# Designing a minibinder against a Xanthomonadales helix-turn-helix protein

A tyrosine stood out at this site: a broad aromatic ring, tipped with a hydroxyl, on a helix with charged and polar neighbours. It belonged to our target, an HTH cro/C1-type domain-containing protein from Xanthomonadales. All structures and binding outcomes here were computed from modelled interfaces, and none was measured.

Target sequence: MAGPGQPSLFARRLRQARERAALSQYELGLRAGLDASVAGPRINQYENGVHEPRQQTAQQIADALGIPPAFFYTGDDDLARLLLAWPGLSKEKRRKVADLVDGKSKAVTPAAPAKKRVRRKP

Starting binder, 84 residues: MIEKLKEIQKALGEVNLDKLEELIEYLKEEAKKFPKEYQKIFDKKIKELEYHYKNSGPKETEPKYKAINEIFNFVKKILKKLEQ

Modelled complex:
Amino acid sequence: MAGPGQPSLFARRLRQARERAALSQYELGLRAGLDASVAGPRINQYENGVHEPRQQTAQQIADALGIPPAFFYTGDDDLARLLLAWPGLSKEKRRKVADLVDGKSKAVTPAAPAKKRVRRKP
Amino acid sequence: MIEKLKEIQKALGEVNLDKLEELIEYLKEEAKKFPKEYQKIFDKKIKELEYHYKNSGPKETEPKYKAINEIFNFVKKILKKLEQ
């Protein structure tokens, strides 16, 4: 049984995401589909490391928070920060991230003029 | 005051019902420090929470959490207004 002190990774990430969303434990539980009689207590248990929710429940909580469920299991703070930002990125920005990862980055465009067909529209 | 309200919101967001009496006393003390325009509403909501604390059974958690959440959302509204 986890005592006070060092919460699990899941517990810490859950609290972080919930507080960022400005939701109480009760409100989060309701949005995640938990019955009203247990919504607050269940989220409180998860945030204090009493136990970790099953995968389906973790997914429901992530959906209620609008974040990828991977956030709850990501120990790398930089990756976790990216995961929090991910849902808000436009398709263009997501493509740019993919290009960086694939090595199709910000190469300096050669100065030589490309052969052009010039089209003018009035 | 915004920082204090954020501390209060944090406390209301992660309530351990075993320590509800301590939360109620904390809220009563902090309510005295609010601008007068908010104190009446805050006191009313604290009284509702205190009523459920005294009159609901130990296994009847939902009325307590609902009352706490009412206070949480009130603080959230104040914060949103102050941060405009």

That tyrosine was the target's Tyr26, and the binder's fourth helix lay across it with Tyr65, Lys66 and Asn69. Further along, binder Phe72 and Lys76 met the target loop around Ala22. A second patch, binder Gly13 at the end of the first helix and Glu14 in the following loop, faced target Arg15, Arg18 and Gln25.

A script chose the substitutions, all in the binder. Each variant was built from, and compared with, the current lead, meaning the best design up to then.

## 1. K66R

The K66R variant showed better predicted binding and became the current lead. Arginine rested against target Tyr26 as lysine had, and binder Asn69 gained a hydrogen bond to target Glu27. Arginine's flat, positively charged guanidinium group may have suited the aromatic ring better than lysine's compact amine.

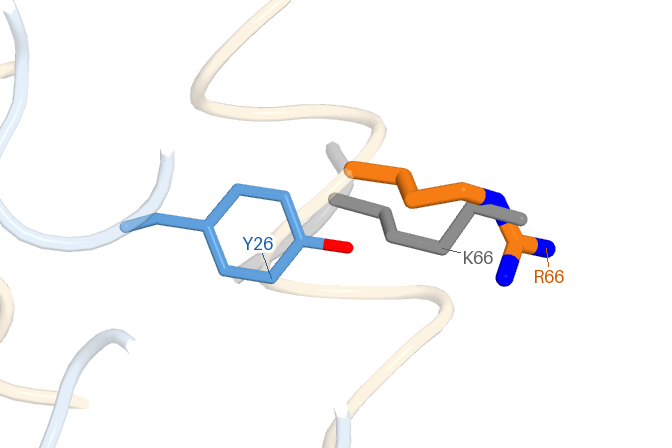
K66R beside target Tyr26, with the old side chain gray, the new one orange and the target's residues blue. Here and below, any dashes link polar atoms that lie close in one sampled model; some don't hold up in repeat predictions, and the text doesn't count them.

## 2. G13Q, E62F and F72S

With G13Q, E62F and F72S, the binder was expected to grip far more loosely than the current lead. No reliable bound arrangement emerged. Binder Gly13 had made a backbone hydrogen bond with target Gln25, Glu62 had touched target Ala36, and Phe72 had covered target Ala22, Leu23 and Ser24. Serine could hardly replace that ring, though any of the substitutions might have been responsible.

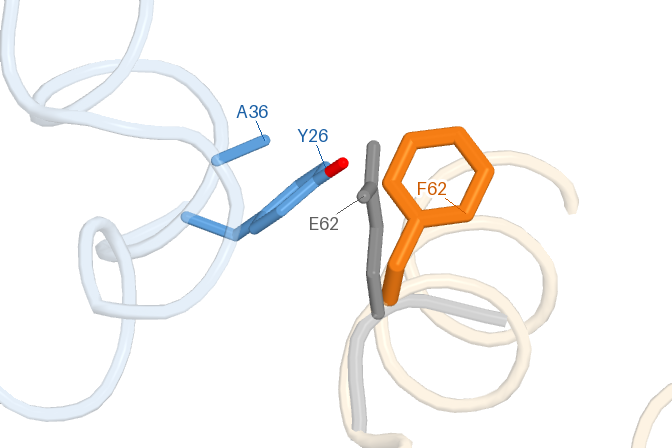
E62F overlaid on the lead's pose, with target Tyr26 and Ala36.

## 3. E14D, E62V and Y65E

Once E14D, E62V and Y65E were in the sequence, predicted affinity was much lower. The binder's placement became uncertain. Its Glu14 had formed a salt bridge with target Arg15, which the shorter aspartate might not reach. Valine removed the charge near target Ala36, and glutamate replaced the ring lying against target Tyr26 and Pro41. These effects could not be separated.

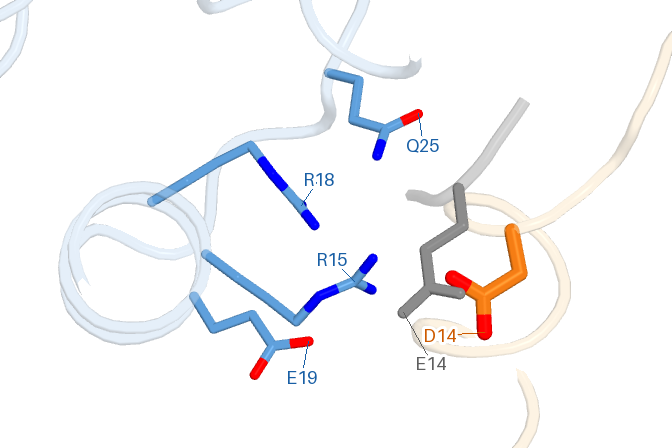
E14D overlaid on the lead's pose, with target Arg15, Arg18, Glu19 and Gln25.

## 4. N69H

Variant N69H behaved as a weaker binder in the model. Like asparagine, histidine hydrogen-bonded to target Ser24 and leaned on Tyr26, but it only pressed against Glu27, where asparagine had made a hydrogen bond. Losing that bond may have mattered in this setting.

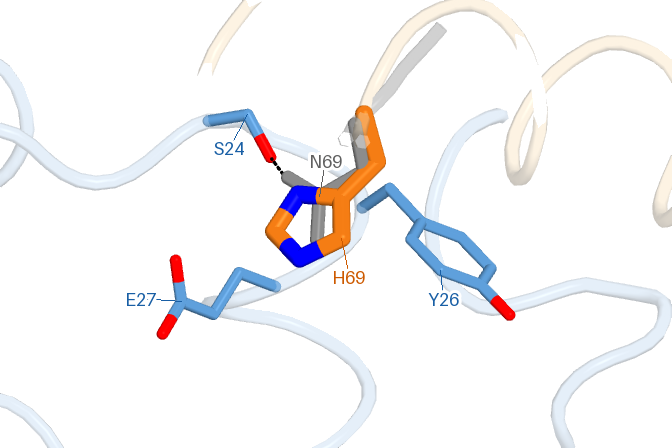
N69H with target Ser24, Tyr26 and Glu27.

## 5. R66M

With R66M, binding was predicted to be much poorer. Arginine had lain against target Tyr26, whereas methionine only grazed it. Lysine had also held that contact, suggesting that the ring favored a long, positively charged partner over a merely hydrophobic one.

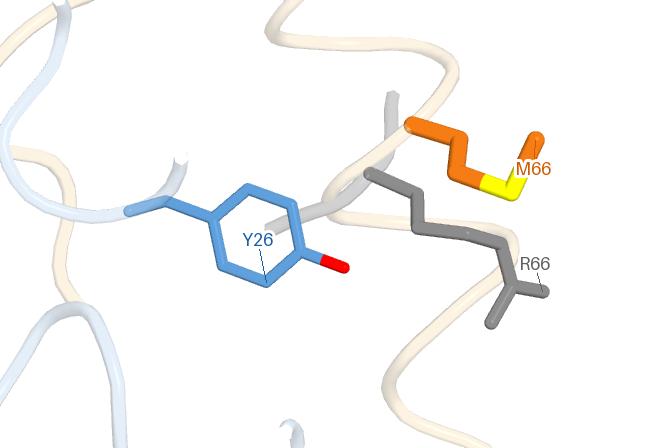
R66M beside target Tyr26.

## 6. K10E, E62I and R66H

With K10E, E62I and R66H in place, the binder plausibly bound far worse, according to the prediction. The model could not position it with confidence. Binder Lys10 had formed a salt bridge with target Glu19, so glutamate risked repulsion. Isoleucine introduced a branched hydrocarbon near target Ala36, and histidine shortened the reach toward target Tyr26. No single cause was isolated.

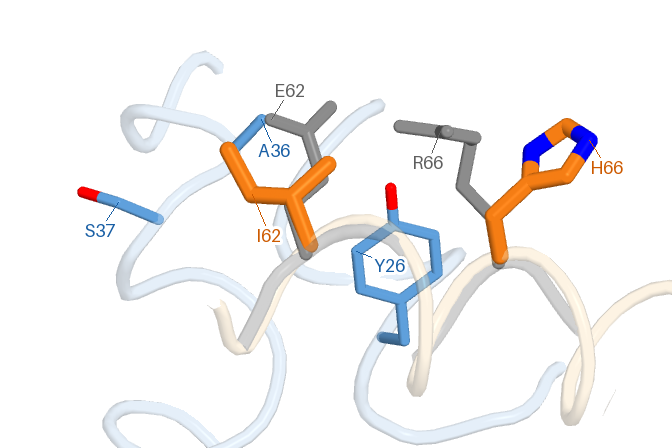
E62I and R66H overlaid on the lead's pose, with target Tyr26, Ala36 and Ser37.

## 7. L12I

The L12I variant showed much poorer predicted binding. It had no dependable pose, although binder Leu12 had made no consistent contact with the target, so contacts did not explain the result. Isoleucine branches closer to the backbone and may have disturbed the first helix just before Gly13.

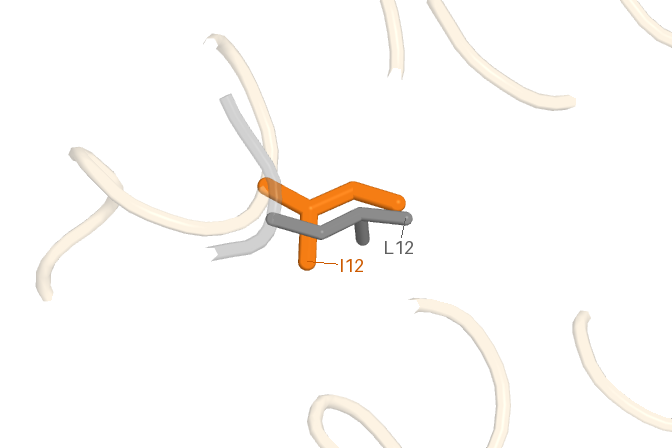
L12I overlaid on the lead's pose, with no target residue close enough to draw.

## 8. K76E

Once K76E was made, the modelled grip was far looser than the current lead's. The complex was no longer clearly defined. Binder Lys76 had rested on target Ala22 and hydrogen-bonded to its backbone. A charged glutamate cannot donate a hydrogen bond to a backbone carbonyl, which offered a likely explanation.

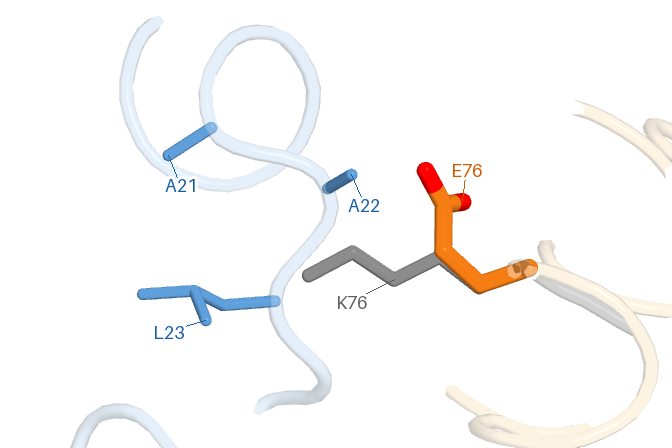
K76E overlaid on the lead's pose, with target Ala21, Ala22 and Leu23.

## 9. T61V, Y65N and K76Y

With T61V, Y65N and K76Y in the sequence, computed affinity fell sharply. No convincing pose was found. Binder Thr61 had only brushed target Ser37, but the other substitutions removed more substantial features: the ring against target Tyr26 and Pro41, and the amine reaching the backbone of target Ala22. Those seemed the likelier causes.

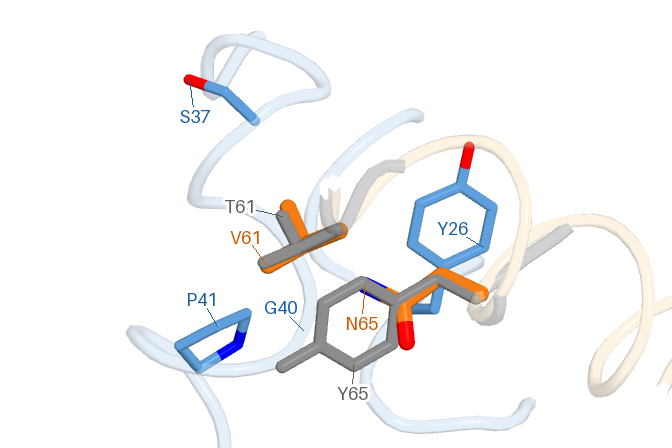
Y65N and T61V overlaid on the lead's pose, with target Tyr26, Ser37, Gly40 and Pro41.

## 10. E14H

Variant E14H behaved as an improved binder in the model and became the current lead, retaining Arg66. Glutamate had paired with target Arg15 and touched Gln25, but it also sat near the like charge of target Glu19. Histidine lay against target Arg15, Gln25 and Glu47 and hydrogen-bonded to Gln25, Glu47 and Asn48. A ring able to both donate and accept hydrogen bonds apparently suited this mixed polar pocket better than an acid.

Elsewhere, binder Gly13 gained a backbone hydrogen bond to target Arg18, and Thr61 met target Pro41. Binder Lys10 traded its salt bridge with target Glu19 for simple packing, and Asn69 lost its bond to target Glu27.

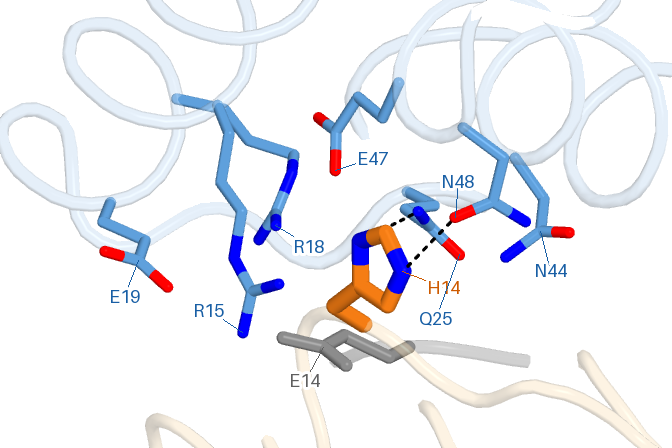
E14H among target Arg15, Glu19, Gln25, Glu47 and Asn48.

## 11. A11M, N69H and K76R

With A11M, N69H and K76R, binding was predicted to be better, and all were carried into the new lead. Binder Lys76 had been near the like charge of target Arg31. Arginine preserved the contacts with target Ala22 and added a salt bridge to Glu27. His69 kept the contacts with target Ser24 and Tyr26 and also touched Glu27. Met11, like alanine before it, had no lasting target contact, while binder Thr61 eased away from target Pro41.

N69H alone had lowered predicted binding, but by now Asn69 had no bond to Glu27 left to lose. The salt bridge was an attractive explanation for the gain, though no variant isolated it.

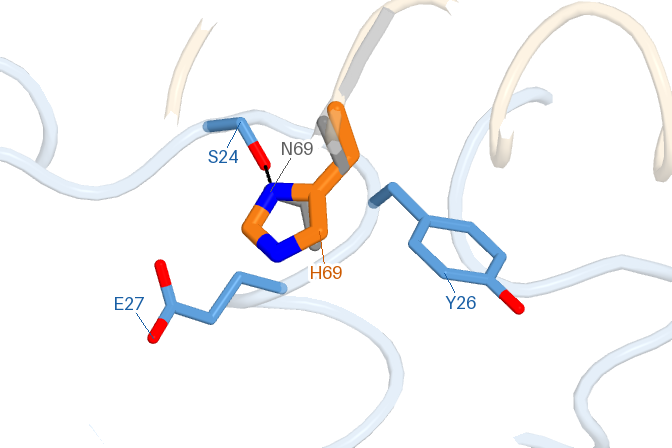
N69H with target Ser24, Tyr26 and Glu27.

## 12. E62D, Y65Q and F72L

With E62D, Y65Q and F72L in place, the model suggested far worse binding. It gave no trustworthy pose. In the current lead, binder Glu62 hydrogen-bonded to target Tyr26, Tyr65 spanned target Tyr26, Gly40, Pro41 and Asn44, and Phe72 covered the target's Ala22 loop. Each replacement was smaller, so lost reach and surface may have added up.

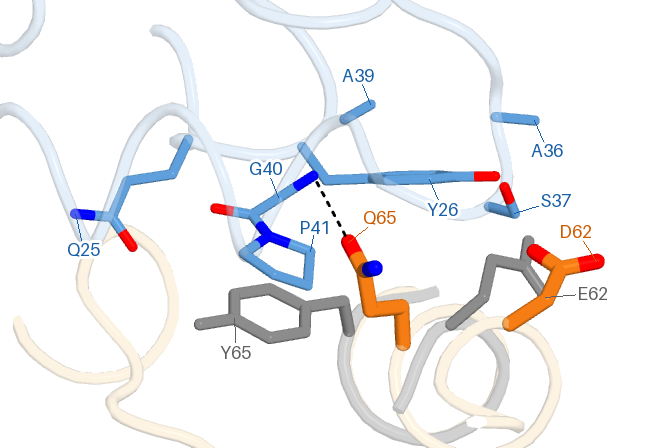
Y65Q and E62D with target Tyr26, Ser37, Gly40 and Pro41.

## 13. K10R, V15I and R66K

The variant carrying K10R, V15I and R66K showed much poorer predicted binding. Yet binder Arg10 still touched target Glu19, Ile15 kept valine's backbone hydrogen bonds to target Gln25 and Asn44, and Lys66 still met target Tyr26. Undoing K66R may have contributed, but the contacts did not account for so large a drop.

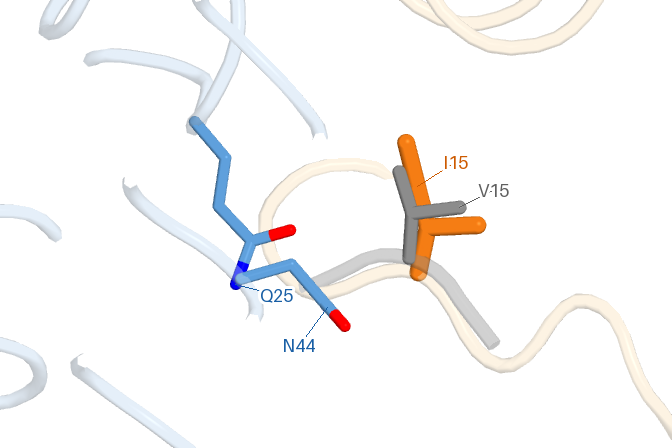
V15I with target Gln25 and Asn44.

## 14. R76E

Once R76E was made, the binder was expected to hold the target far more loosely. Its position became unresolved. Arginine had bonded to the backbone of target Ala22 and paired with Glu27, whereas glutamate would probably forfeit the bond and repel that acid. This echoed K76E.

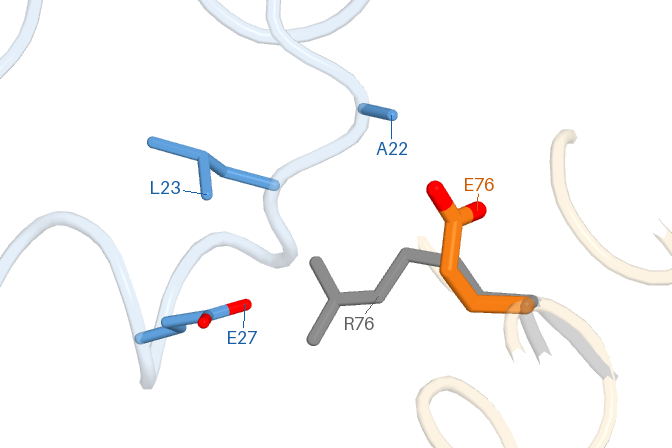
R76E overlaid on the lead's pose, with target Ala22, Leu23 and Glu27.

## 15. K10Y, Y65I and R76V

With K10Y, Y65I and R76V in the sequence, predicted affinity was far lower. The model settled on no credible arrangement. The binder lost positive charges beside target Glu19 and Glu27, along with the flat ring over target Tyr26 and Pro41. Valine could not supply arginine's hydrogen bond to target Ala22 either. Any of these losses could have contributed.

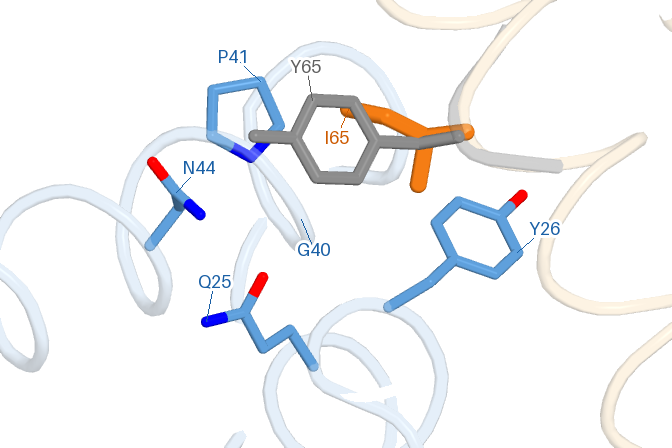
Y65I overlaid on the lead's pose, with target Tyr26, Gly40, Pro41 and Asn44.

## 16. H14Q, T61Y and F72I

The variant with H14Q, T61Y and F72I behaved as a severely compromised binder in the model. Its pose was unreliable. Glutamine might not reproduce histidine's network with target Arg15, Gln25, Glu47 and Asn48. Tyrosine added bulk where threonine had skimmed target Ser37 and Pro41, and isoleucine removed the ring over the target's Ala22 loop. Their individual shares remained unknown.

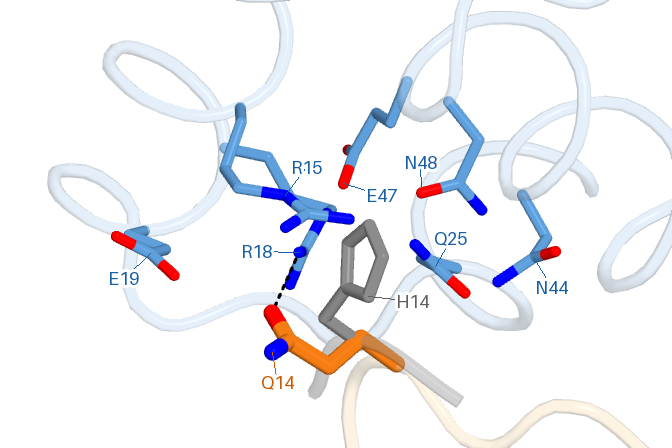
H14Q among target Arg15, Gln25, Glu47 and Asn48.

## 17. E62Q

With E62Q, binding was predicted to be much poorer. Glutamine still touched target Tyr26 and Ser37, but its hydrogen bond went to the backbone of Ala36 instead of to Tyr26. Binder Tyr65 also lost contact with that tyrosine. Glutamate's carboxylate, a strong acceptor for a tyrosine hydroxyl, may have helped hold the whole cluster together.

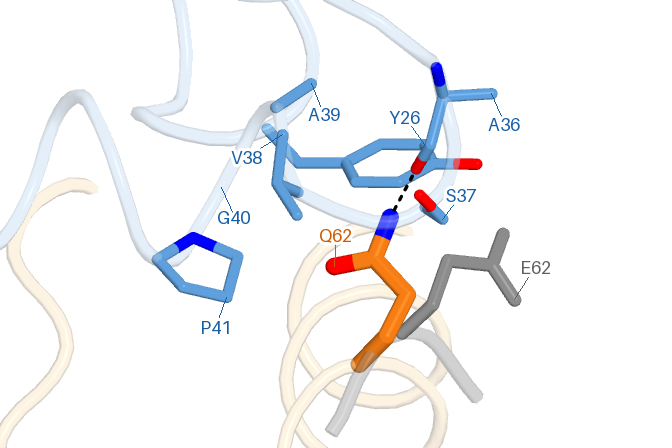
E62Q with target Tyr26, Ala36 and Ser37.

## What this target wanted from a binder

The best design was variant 11, carrying A11M, E14H, K66R, N69H and K76R. Its predicted binding was far better than the starting design's, and its interface was modelled with confidence.

Final sequence: MIEKLKEIQKMLGHVNLDKLEELIEYLKEEAKKFPKEYQKIFDKKIKELEYHYKNSGPKETEPKYRAIHEIFNFVRKILKKLEQ

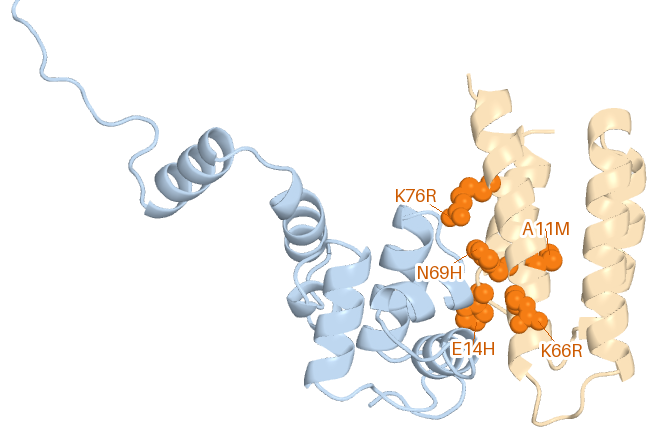
The final complex, with the target pale blue, the binder pale orange and side chains that differ from the start as orange spheres.

Around target Tyr26, the predictions favored glutamate at binder position 62 to hydrogen-bond with it, and arginine at 66 to lie against it. Position 69 bonded to target Ser24 as asparagine or histidine, with the preference unsettled. At 76, they favored a long, positive hydrogen-bond donor for the backbone of target Ala22, with arginine also reaching Glu27. Aromatic rings at binder positions 65 and 72 supplied broad packing, although they were only ever replaced alongside other residues.

In the second patch, the predictions favored histidine at binder position 14, in the pocket of target Arg15, Gln25, Glu47 and Asn48, flanked by backbone hydrogen bonds from binder Gly13 and Val15. They argued against an acid at binder position 76, methionine at 66, and even the modest-looking swaps to glutamine at 62 and isoleucine at 12.